Side-chain swaps in a minibinder against a DUF4440 protein

The target is a DUF4440 domain-containing protein from Rhodanobacteraceae.

Target sequence: MKGTLYGAFVALALAAQCLQAQPSGQAAQDGSTNQDALYRTVSDLDSEFFGAFNSCDAPGQLERHASFLDPSVEFYHDNGGVSWTRQDYVEKTRKNVCGNFRRKLTPGSLEVYPIKGFGAIEEGDQTFCDIKSKKCFGEAKFLIVWHQTPGGWRATRVFSYGHHAIK

Starting binder: GFENDPFFAPFKLLMIEVFRGTLAEQGDVDPRYLERIRELAEKFPNEEIRKAAREALEKYDAR

The predicted pose of the binder on its target:
């Protein structure tokens, strides 16, 4: 069993040096235009997916956010439990997120790894900030399994974990 | 199947980690989630993941 194929994934509990290390980290790995392109693709996916999440109280945005989800998506949250279906995830997002708080990708924390023949793993750190007060109240780590399909990229598994409060 | 591919070993570890966190915060876990952790403990090819799943189940049993 090659359980450490995702070496940087195993180091996931470590510091997120992605933004400042992006040029050096990407260059140190291979310099391949395919891996640079994958990183940009997943970075754009993150921005679009969470851009719609962050504005999901506006018309059409929750539907846009949900359009990135695979029909079989499961969402794992270490404090909030598991959403076993896309429908359950969307309803919880509407109830608990929209109009209440935003998610911000921690600068430099994004890591992207290919899944040959399937898609990509995205991981990093994130903060959550109240929309009205703008106070950031929590941090967590995250991981998303993206499937590249003919119709676009779809999130199949989403993890939000290691949640802790910010003063 | 696809879920048994070694490529997915790290996300199986995350499934186990989130299970532990849910148990710690809620005192219980959804029966479907429990069954998935039992399947990892019994069937997943990687021994370290099977061991991690068994340890999480010991915590569940002790609750």
């Amino acid at each position: 069993m090659k359980g450490t194929l995702y070496g940087a994934f195993v180091a996931l509990a470590l510091a997120a040096q992605c933004l400042q290390a992006q040029p050096s980290g990407q260059a140190a790995q291979d310099g391949s235009t395919n891996q640079d392109a994958l990183y940009r693709t997943v970075s754009d996916l993150d921005s679009e997916f969470f851009g719609a999440f962050n504005s999901c109280d506006a018309p059409g945005q929750l539907e846009r956010h949900a359009s990135f989800l695979d029909p079989s998506v499961e969402f794992y949250h270490d404090n909030g439990g598991v959403s076993w279906t896309r429908q359950d995830y969307v309803e919880k997002t509407r109830k608990n997120v929209c109009g209440n708080f935003r998610r911000k990708l921690t600068p430099g924390s994004l890591e992207v790894y290919p899944i040959k023949g399937f898609g990509a793993i995205e991981e990093g750190d994130q903060t959550f900030c109240d929309i009205k007060s703008k106070k950031c109240f929590g941090e967590a780590k995250f991981l998303i399994v993206w499937h590249q399909t003919p119709g676009g990229w779809r999130a199949t598994r989403v993890f939000s974990y290691g949640h802790h409060a910010i003063k | 199947g696809f879920e048994n591919d070694p490529f997915f070993a790290p996300f199986k570890l995350l499934m186990i980690e989130v299970f532990r966190g849910t148990l710690a915060e809620q005192g219980d876990v959804d029966p479907r989630y429990l069954e998935r952790i039992r399947e990892l403990a019994e069937k997943f090819p990687n021994e370290e993941i099977r061991k991690a799943a068994r340890e999480a189940l010991e915590k569940y049993d002790a609750r």

Every structure and binding effect described here is computed rather than measured.

What does F7→R do to the starting binder, our first parent? F7 sits in a loop and rests against target I115.

Result: The swap is expected to help greatly, and this variant becomes the parent. R7 keeps the I115 contact and hydrogen-bonds to the backbone of target K116, while the binder shifts and its F2 reaches target R157. Arginine probably suits the spot because it combines a greasy stem with a polar tip.

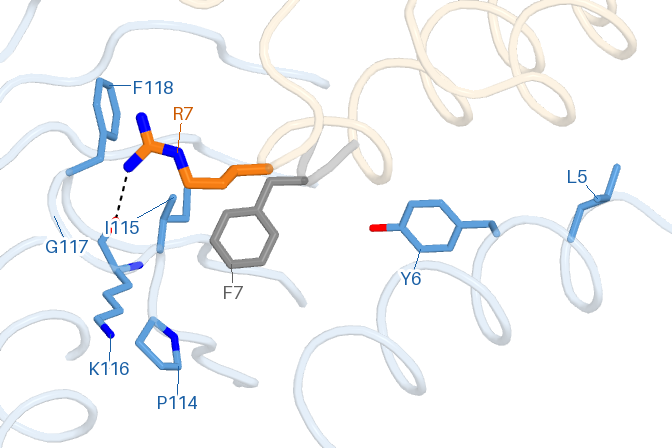
F7→R near target I115, K116 and F118, with the old side chain gray, the new one orange and target residues blue. In every panel, a dashed line is a polar contact in that particular model; a bond that most other predictions lack is treated as absent in the text.

How about E17→V, in the first helix, where the glutamate only grazes target Y6?

Result: This is expected to hurt badly, so E17 stays. No reliable bound arrangement emerges. So faint a contact does not explain the loss, though valine's poor fit to helices may contribute.

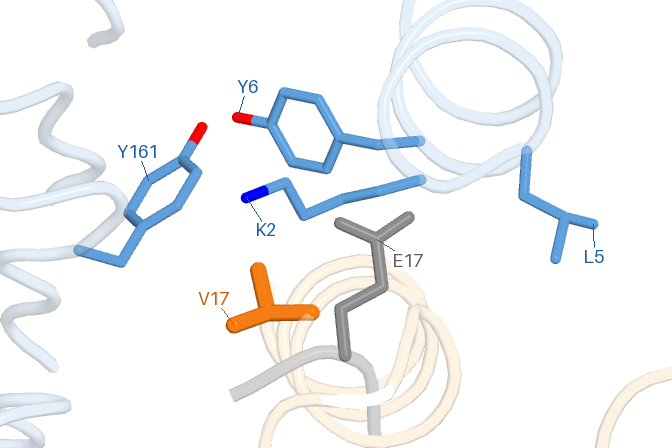
E17→V, overlaid on the parent's pose, near target Y6 and Y161.

What follows from E3→Q + M15→A? Loop residue E3 forms a salt bridge with target R157 but lies near the like-charged target E74. M15, in the first helix, presses on target Y76 and F159.

Result: The pair is expected to hurt severely and is dropped. The binder can no longer be placed with confidence. Losing the charge pair, the methionine's packing against two rings, or both could be responsible.

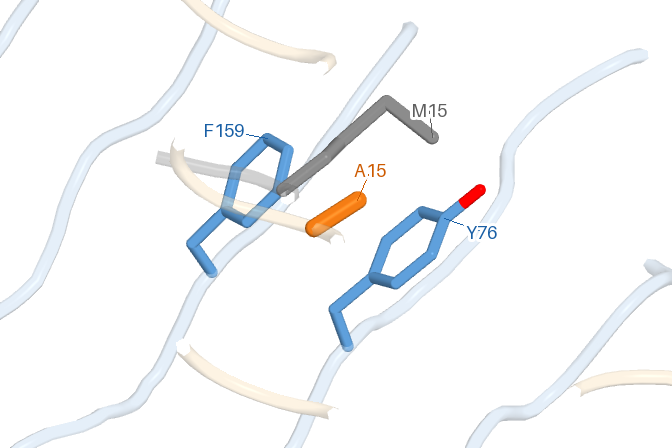
M15→A beside target Y76 and F159.

And F8→A + L14→M + V18→S? Loop residue F8 covers target I115, F118 and V145. In the first helix, L14 meets target L143, F159 and Y161, and V18 meets target D78.

Result: Together they are expected to hurt a great deal, and the parent stands. Again there is no dependable pose. Alanine and serine give up hydrophobic surface, a plausible cause, but no single swap can be blamed.

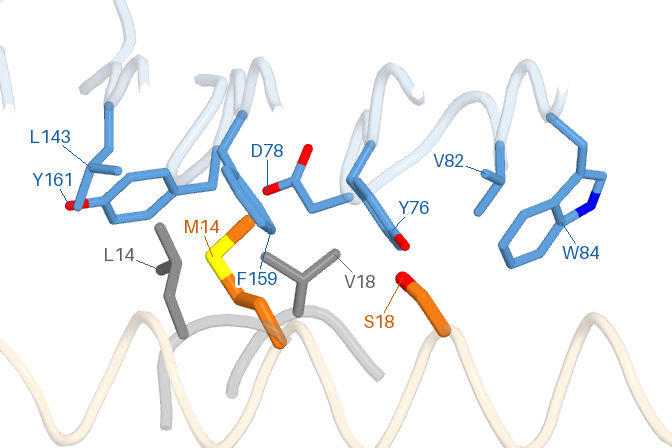
L14→M + V18→S among target D78, L143, F159 and Y161.

What happens with P10→I, early in the first helix, where proline just brushes target I121?

Result: Isoleucine is expected to hurt and is not kept. It only skims target I121, E123 and L143, and the binder shifts. Binder R7 trades target I115 for Y113, and binder F2 and E3 lose target R157. New contacts from binder D5 to target I115 and binder D30 to target W84 apparently do not compensate.

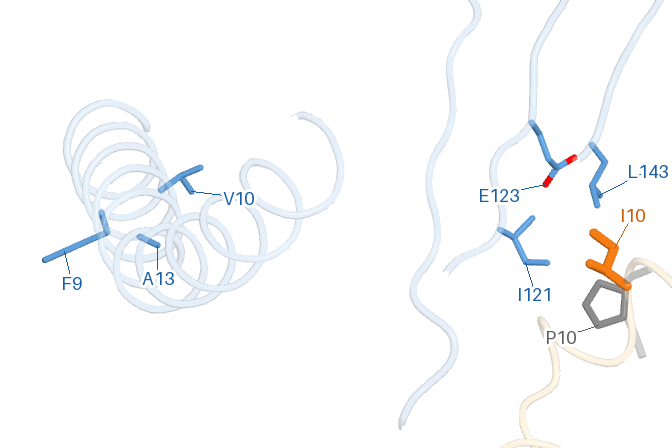
P10→I near target I121, E123 and L143.

What if that proline beside target I121 becomes an acid, P10→E?

Result: This too is expected to hurt, so P10 remains. The glutamate lies near target E123, where like charges probably repel. Since both replacements fall short, proline's rigidity may itself be useful at the start of this helix.

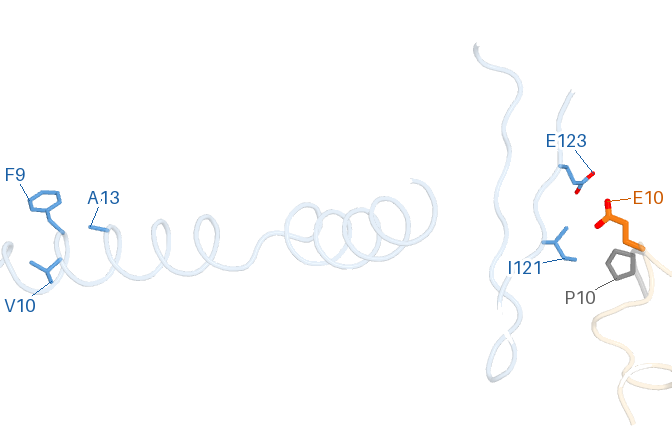
P10→E near target I121 and E123.

How does L14→V fare, shortening the side chain that lies on target L143, F159 and Y161?

Result: It is expected to help substantially and gives the new parent. V14 keeps all three partners. Binder F11 now reaches target L143, binder E17 leans on target Y161, and binder D30 hydrogen-bonds to target W84. The smaller side chain may let its neighbors settle closer.

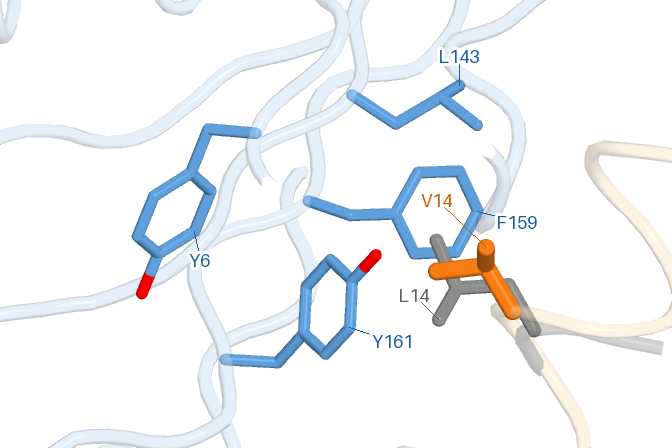
L14→V against target L143, F159 and Y161.

What would R7→L do? The loop arginine touches target I115 and bonds to the backbone of target K116.

Result: Leucine is expected to hurt markedly, and R7 is retained. L7 still touches I115, but its side chain cannot hydrogen-bond, and binder F2 loses target R157. With phenylalanine and leucine both well behind arginine, hydrophobic contact alone seems insufficient here.

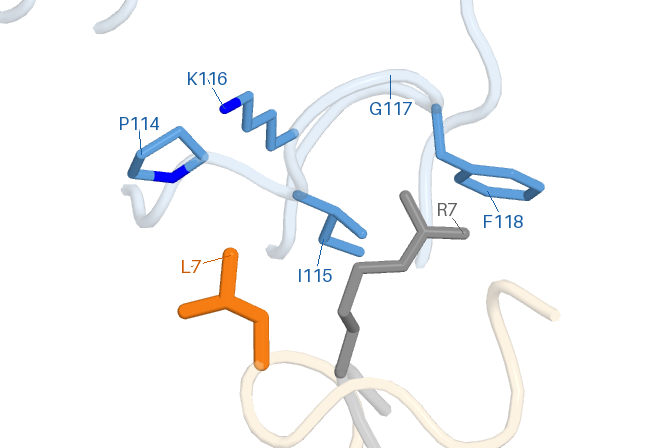
R7→L beside target I115 and K116.

Farther along the first helix, what comes of G21→L + E25→K? G21 scarcely reaches target D78, and E25 scarcely reaches target N79.

Result: The two are expected to help, and both carry forward. L21 lies against target D78 and Y161. K25 forms a salt bridge with D78 and hydrogen-bonds to target N79 and the backbone of target H163, while binder Q26 gains a bond to the D78 backbone. Filling a gap and complementing an acid both look useful, though their shares cannot be separated.

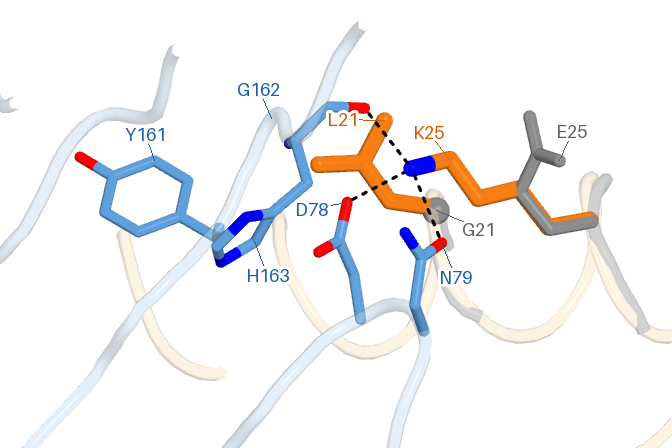
G21→L + E25→K near target D78, N79, Y161 and H163.

Where does R7→F + K25→E + Y33→F lead? R7 engages target I115 and K116, K25 engages target D78, N79 and H163, and Y33 in the second helix rests on target Y76, V82 and W84.

Result: The combination is expected to hurt heavily and is set aside. F7 has no lasting contact, E25 loses the lysine's salt bridge and hydrogen bonds, and F33 keeps the tyrosine's partners. That points toward positions 7 and 25 without isolating either.

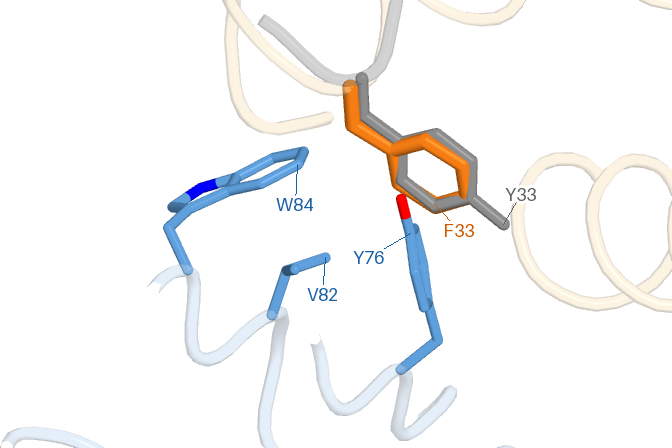
Y33→F, one of the three swaps, against target Y76, V82 and W84.

What about Q26→A, in the first helix, where glutamine hydrogen-bonds to the backbone of target D78 and N79?

Result: Little change is expected, and the parent keeps Q26. Alanine makes no persistent contact, so those hydrogen bonds seem to add little, perhaps because water satisfies the same groups about as well.

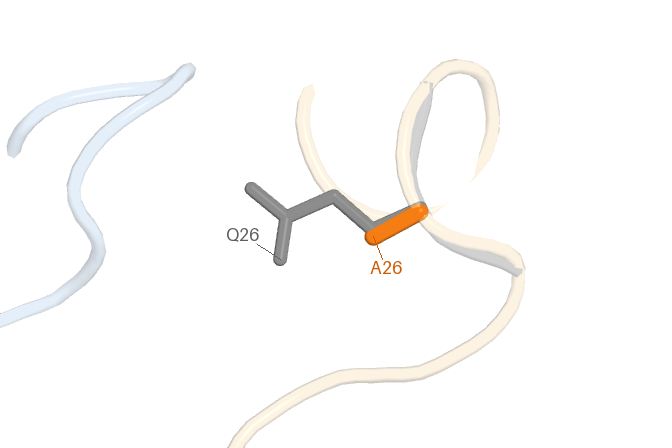
Q26→A, with the parent overlaid on the new pose and no target residue close enough to draw.

How does E17→I + Q26→S compare? E17 leans on target Y161, and Q26 makes the backbone bonds just described.

Result: These swaps are expected to hurt greatly, and neither is adopted. I17 still meets Y161, while S26 has no stable partner. Because alanine is tolerated at 26, suspicion falls on isoleucine, which is nonpolar and branches near the backbone like the earlier valine. Serine is not tested alone, however.

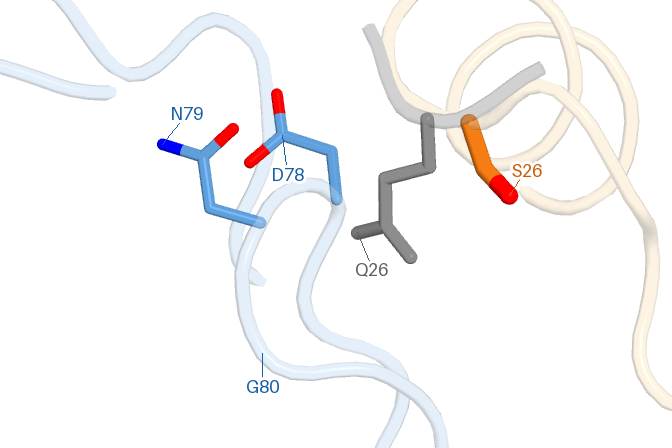
Q26→S near target D78, N79 and G80.

What do we get from M15→Y + E17→M + R32→F? M15 contacts target Y76 and F159, E17 contacts target Y161, and R32 in the second helix lies along target W84.

Result: With no trustworthy pose, the trio is expected to hurt badly and is discarded. Tyrosine might crowd the methionine's site, or the two lost charges might matter; this variant cannot tell us which.

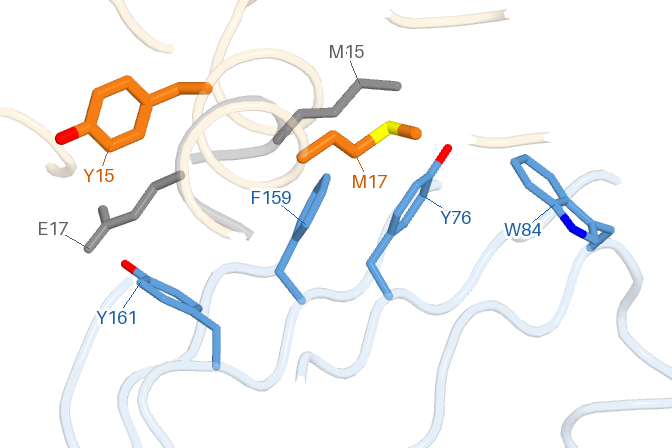
M15→Y + E17→M, overlaid on the parent's pose, near target Y76, F159 and Y161.

And F11→V + R36→A + K59→A? F11, in the first helix, touches target L143, V145, R157 and F159. R36, in the second, forms a salt bridge with target E74 and a hydrogen bond with target Y76, but sits near the positive target R157. K59, in the third, has no regular target contact.

Result: The set is expected to help and becomes the parent. V11 keeps target L143, V145 and F159 and exchanges R157 for I121, while neither alanine engages the target. A snugger hydrophobic fit or relief of charge repulsion may outweigh the lost bonds, but the credit belongs to the group.

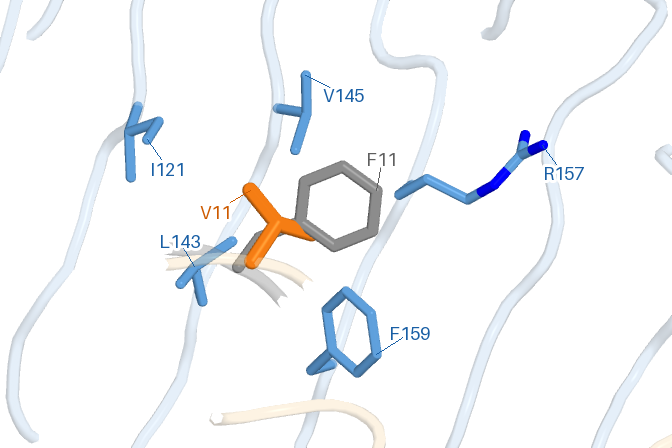
F11→V among target I121, L143, V145, R157 and F159.

What does Y33→F do alone, removing the hydroxyl from the ring on target Y76, V82 and W84?

Result: It is expected to neither help nor hurt, so Y33 stays. F33 keeps all three partners, although binder P10 and K25 lose their packing against target I121 and D78, respectively. The ring appears to matter more than its hydroxyl.

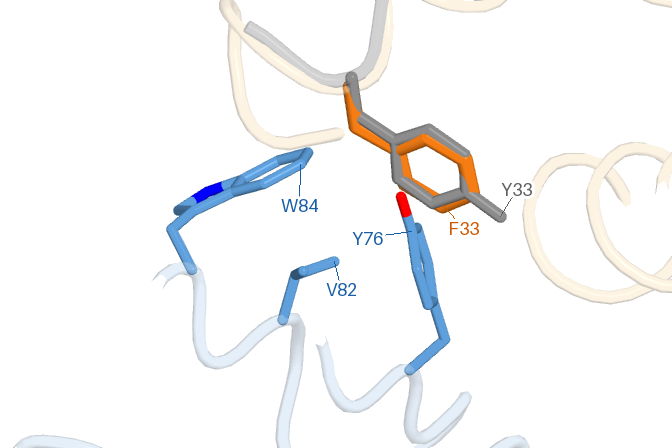
Y33→F against target Y76, V82 and W84.

What if E17→R reverses the charge of the residue lying on target Y161?

Result: Predicted binding is about the same, and E17 is retained. R17 also rests on Y161. Either charge is accepted, whereas every variant with a nonpolar residue here fares much worse. This suggests a preference for a long side chain with a polar end, though only valine is tested alone among the nonpolar ones.

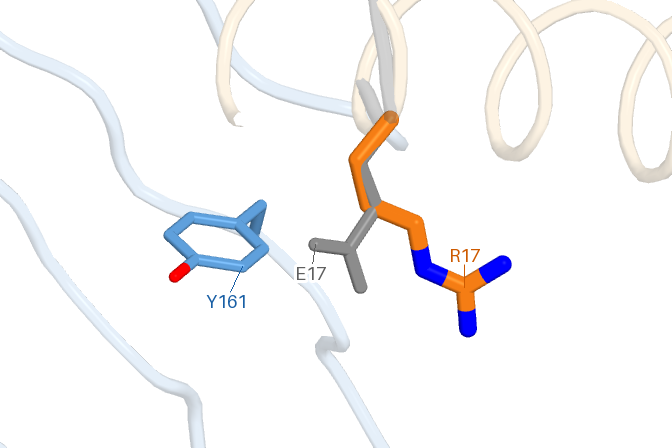
E17→R beside target Y161.

How about T22→K, in the first helix, where threonine lightly touches target H77 and D78?

Result: No real difference is expected, and the parent is unchanged. K22 lies against target D78, N79 and G81, while binder Q26 loses its bond to the N79 backbone. The added contact may bring little because binder K25 already pairs with the acid.

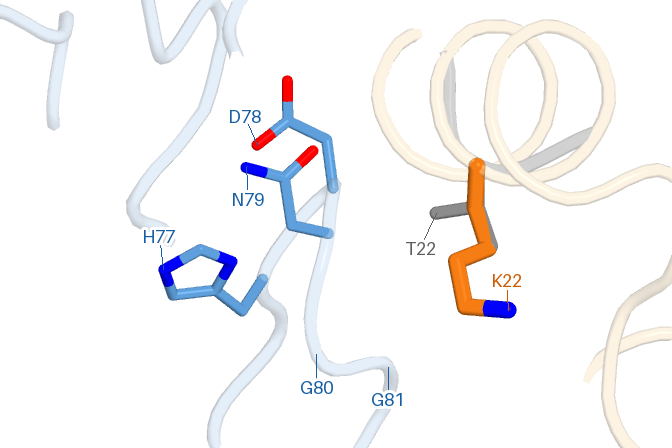
T22→K, with the parent overlaid on the new pose, near target H77, D78, N79 and G81.

The best design overall carries F7→R + F11→V + L14→V + G21→L + E25→K + R36→A + K59→A and is predicted to bind far better than the start.

Final binder: GFENDPRFAPVKLVMIEVFRLTLAKQGDVDPRYLEAIRELAEKFPNEEIRKAAREALEAYDAR

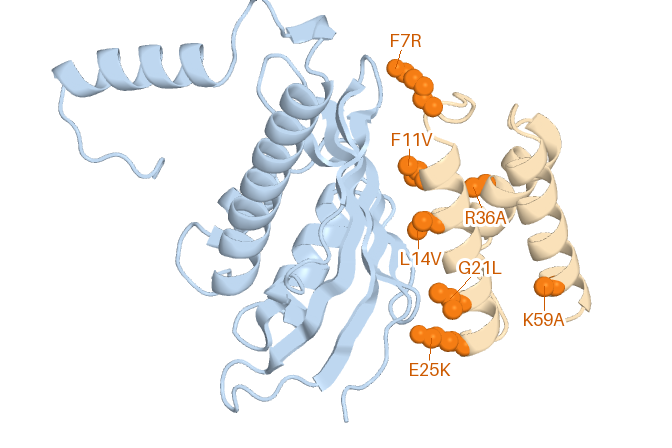
The final complex, with the target pale blue, the binder pale orange and side chains that differ from the start as orange spheres.

What, then, does this target want? The predictions favor hydrophobic side chains of modest size on its strands: binder V11, V14 and M15 together cover target Y76, I121, L143, V145, F159 and Y161. Aromatic rings flank them, with binder F8 on target I115 and F118, and tyrosine or phenylalanine at binder position 33 on target Y76, V82 and W84.

Around that core, they favor arginine at binder position 7 to reach the target's K116 backbone, and binder L21 together with K25 beside target D78. Proline is preferred at binder position 10 and a long charged residue at 17, while 22 and 26 allow some latitude. They disfavor purely hydrophobic residues at binder positions 7 and 17, an acid next to target E123, and combinations that strip down F8 or replace M15.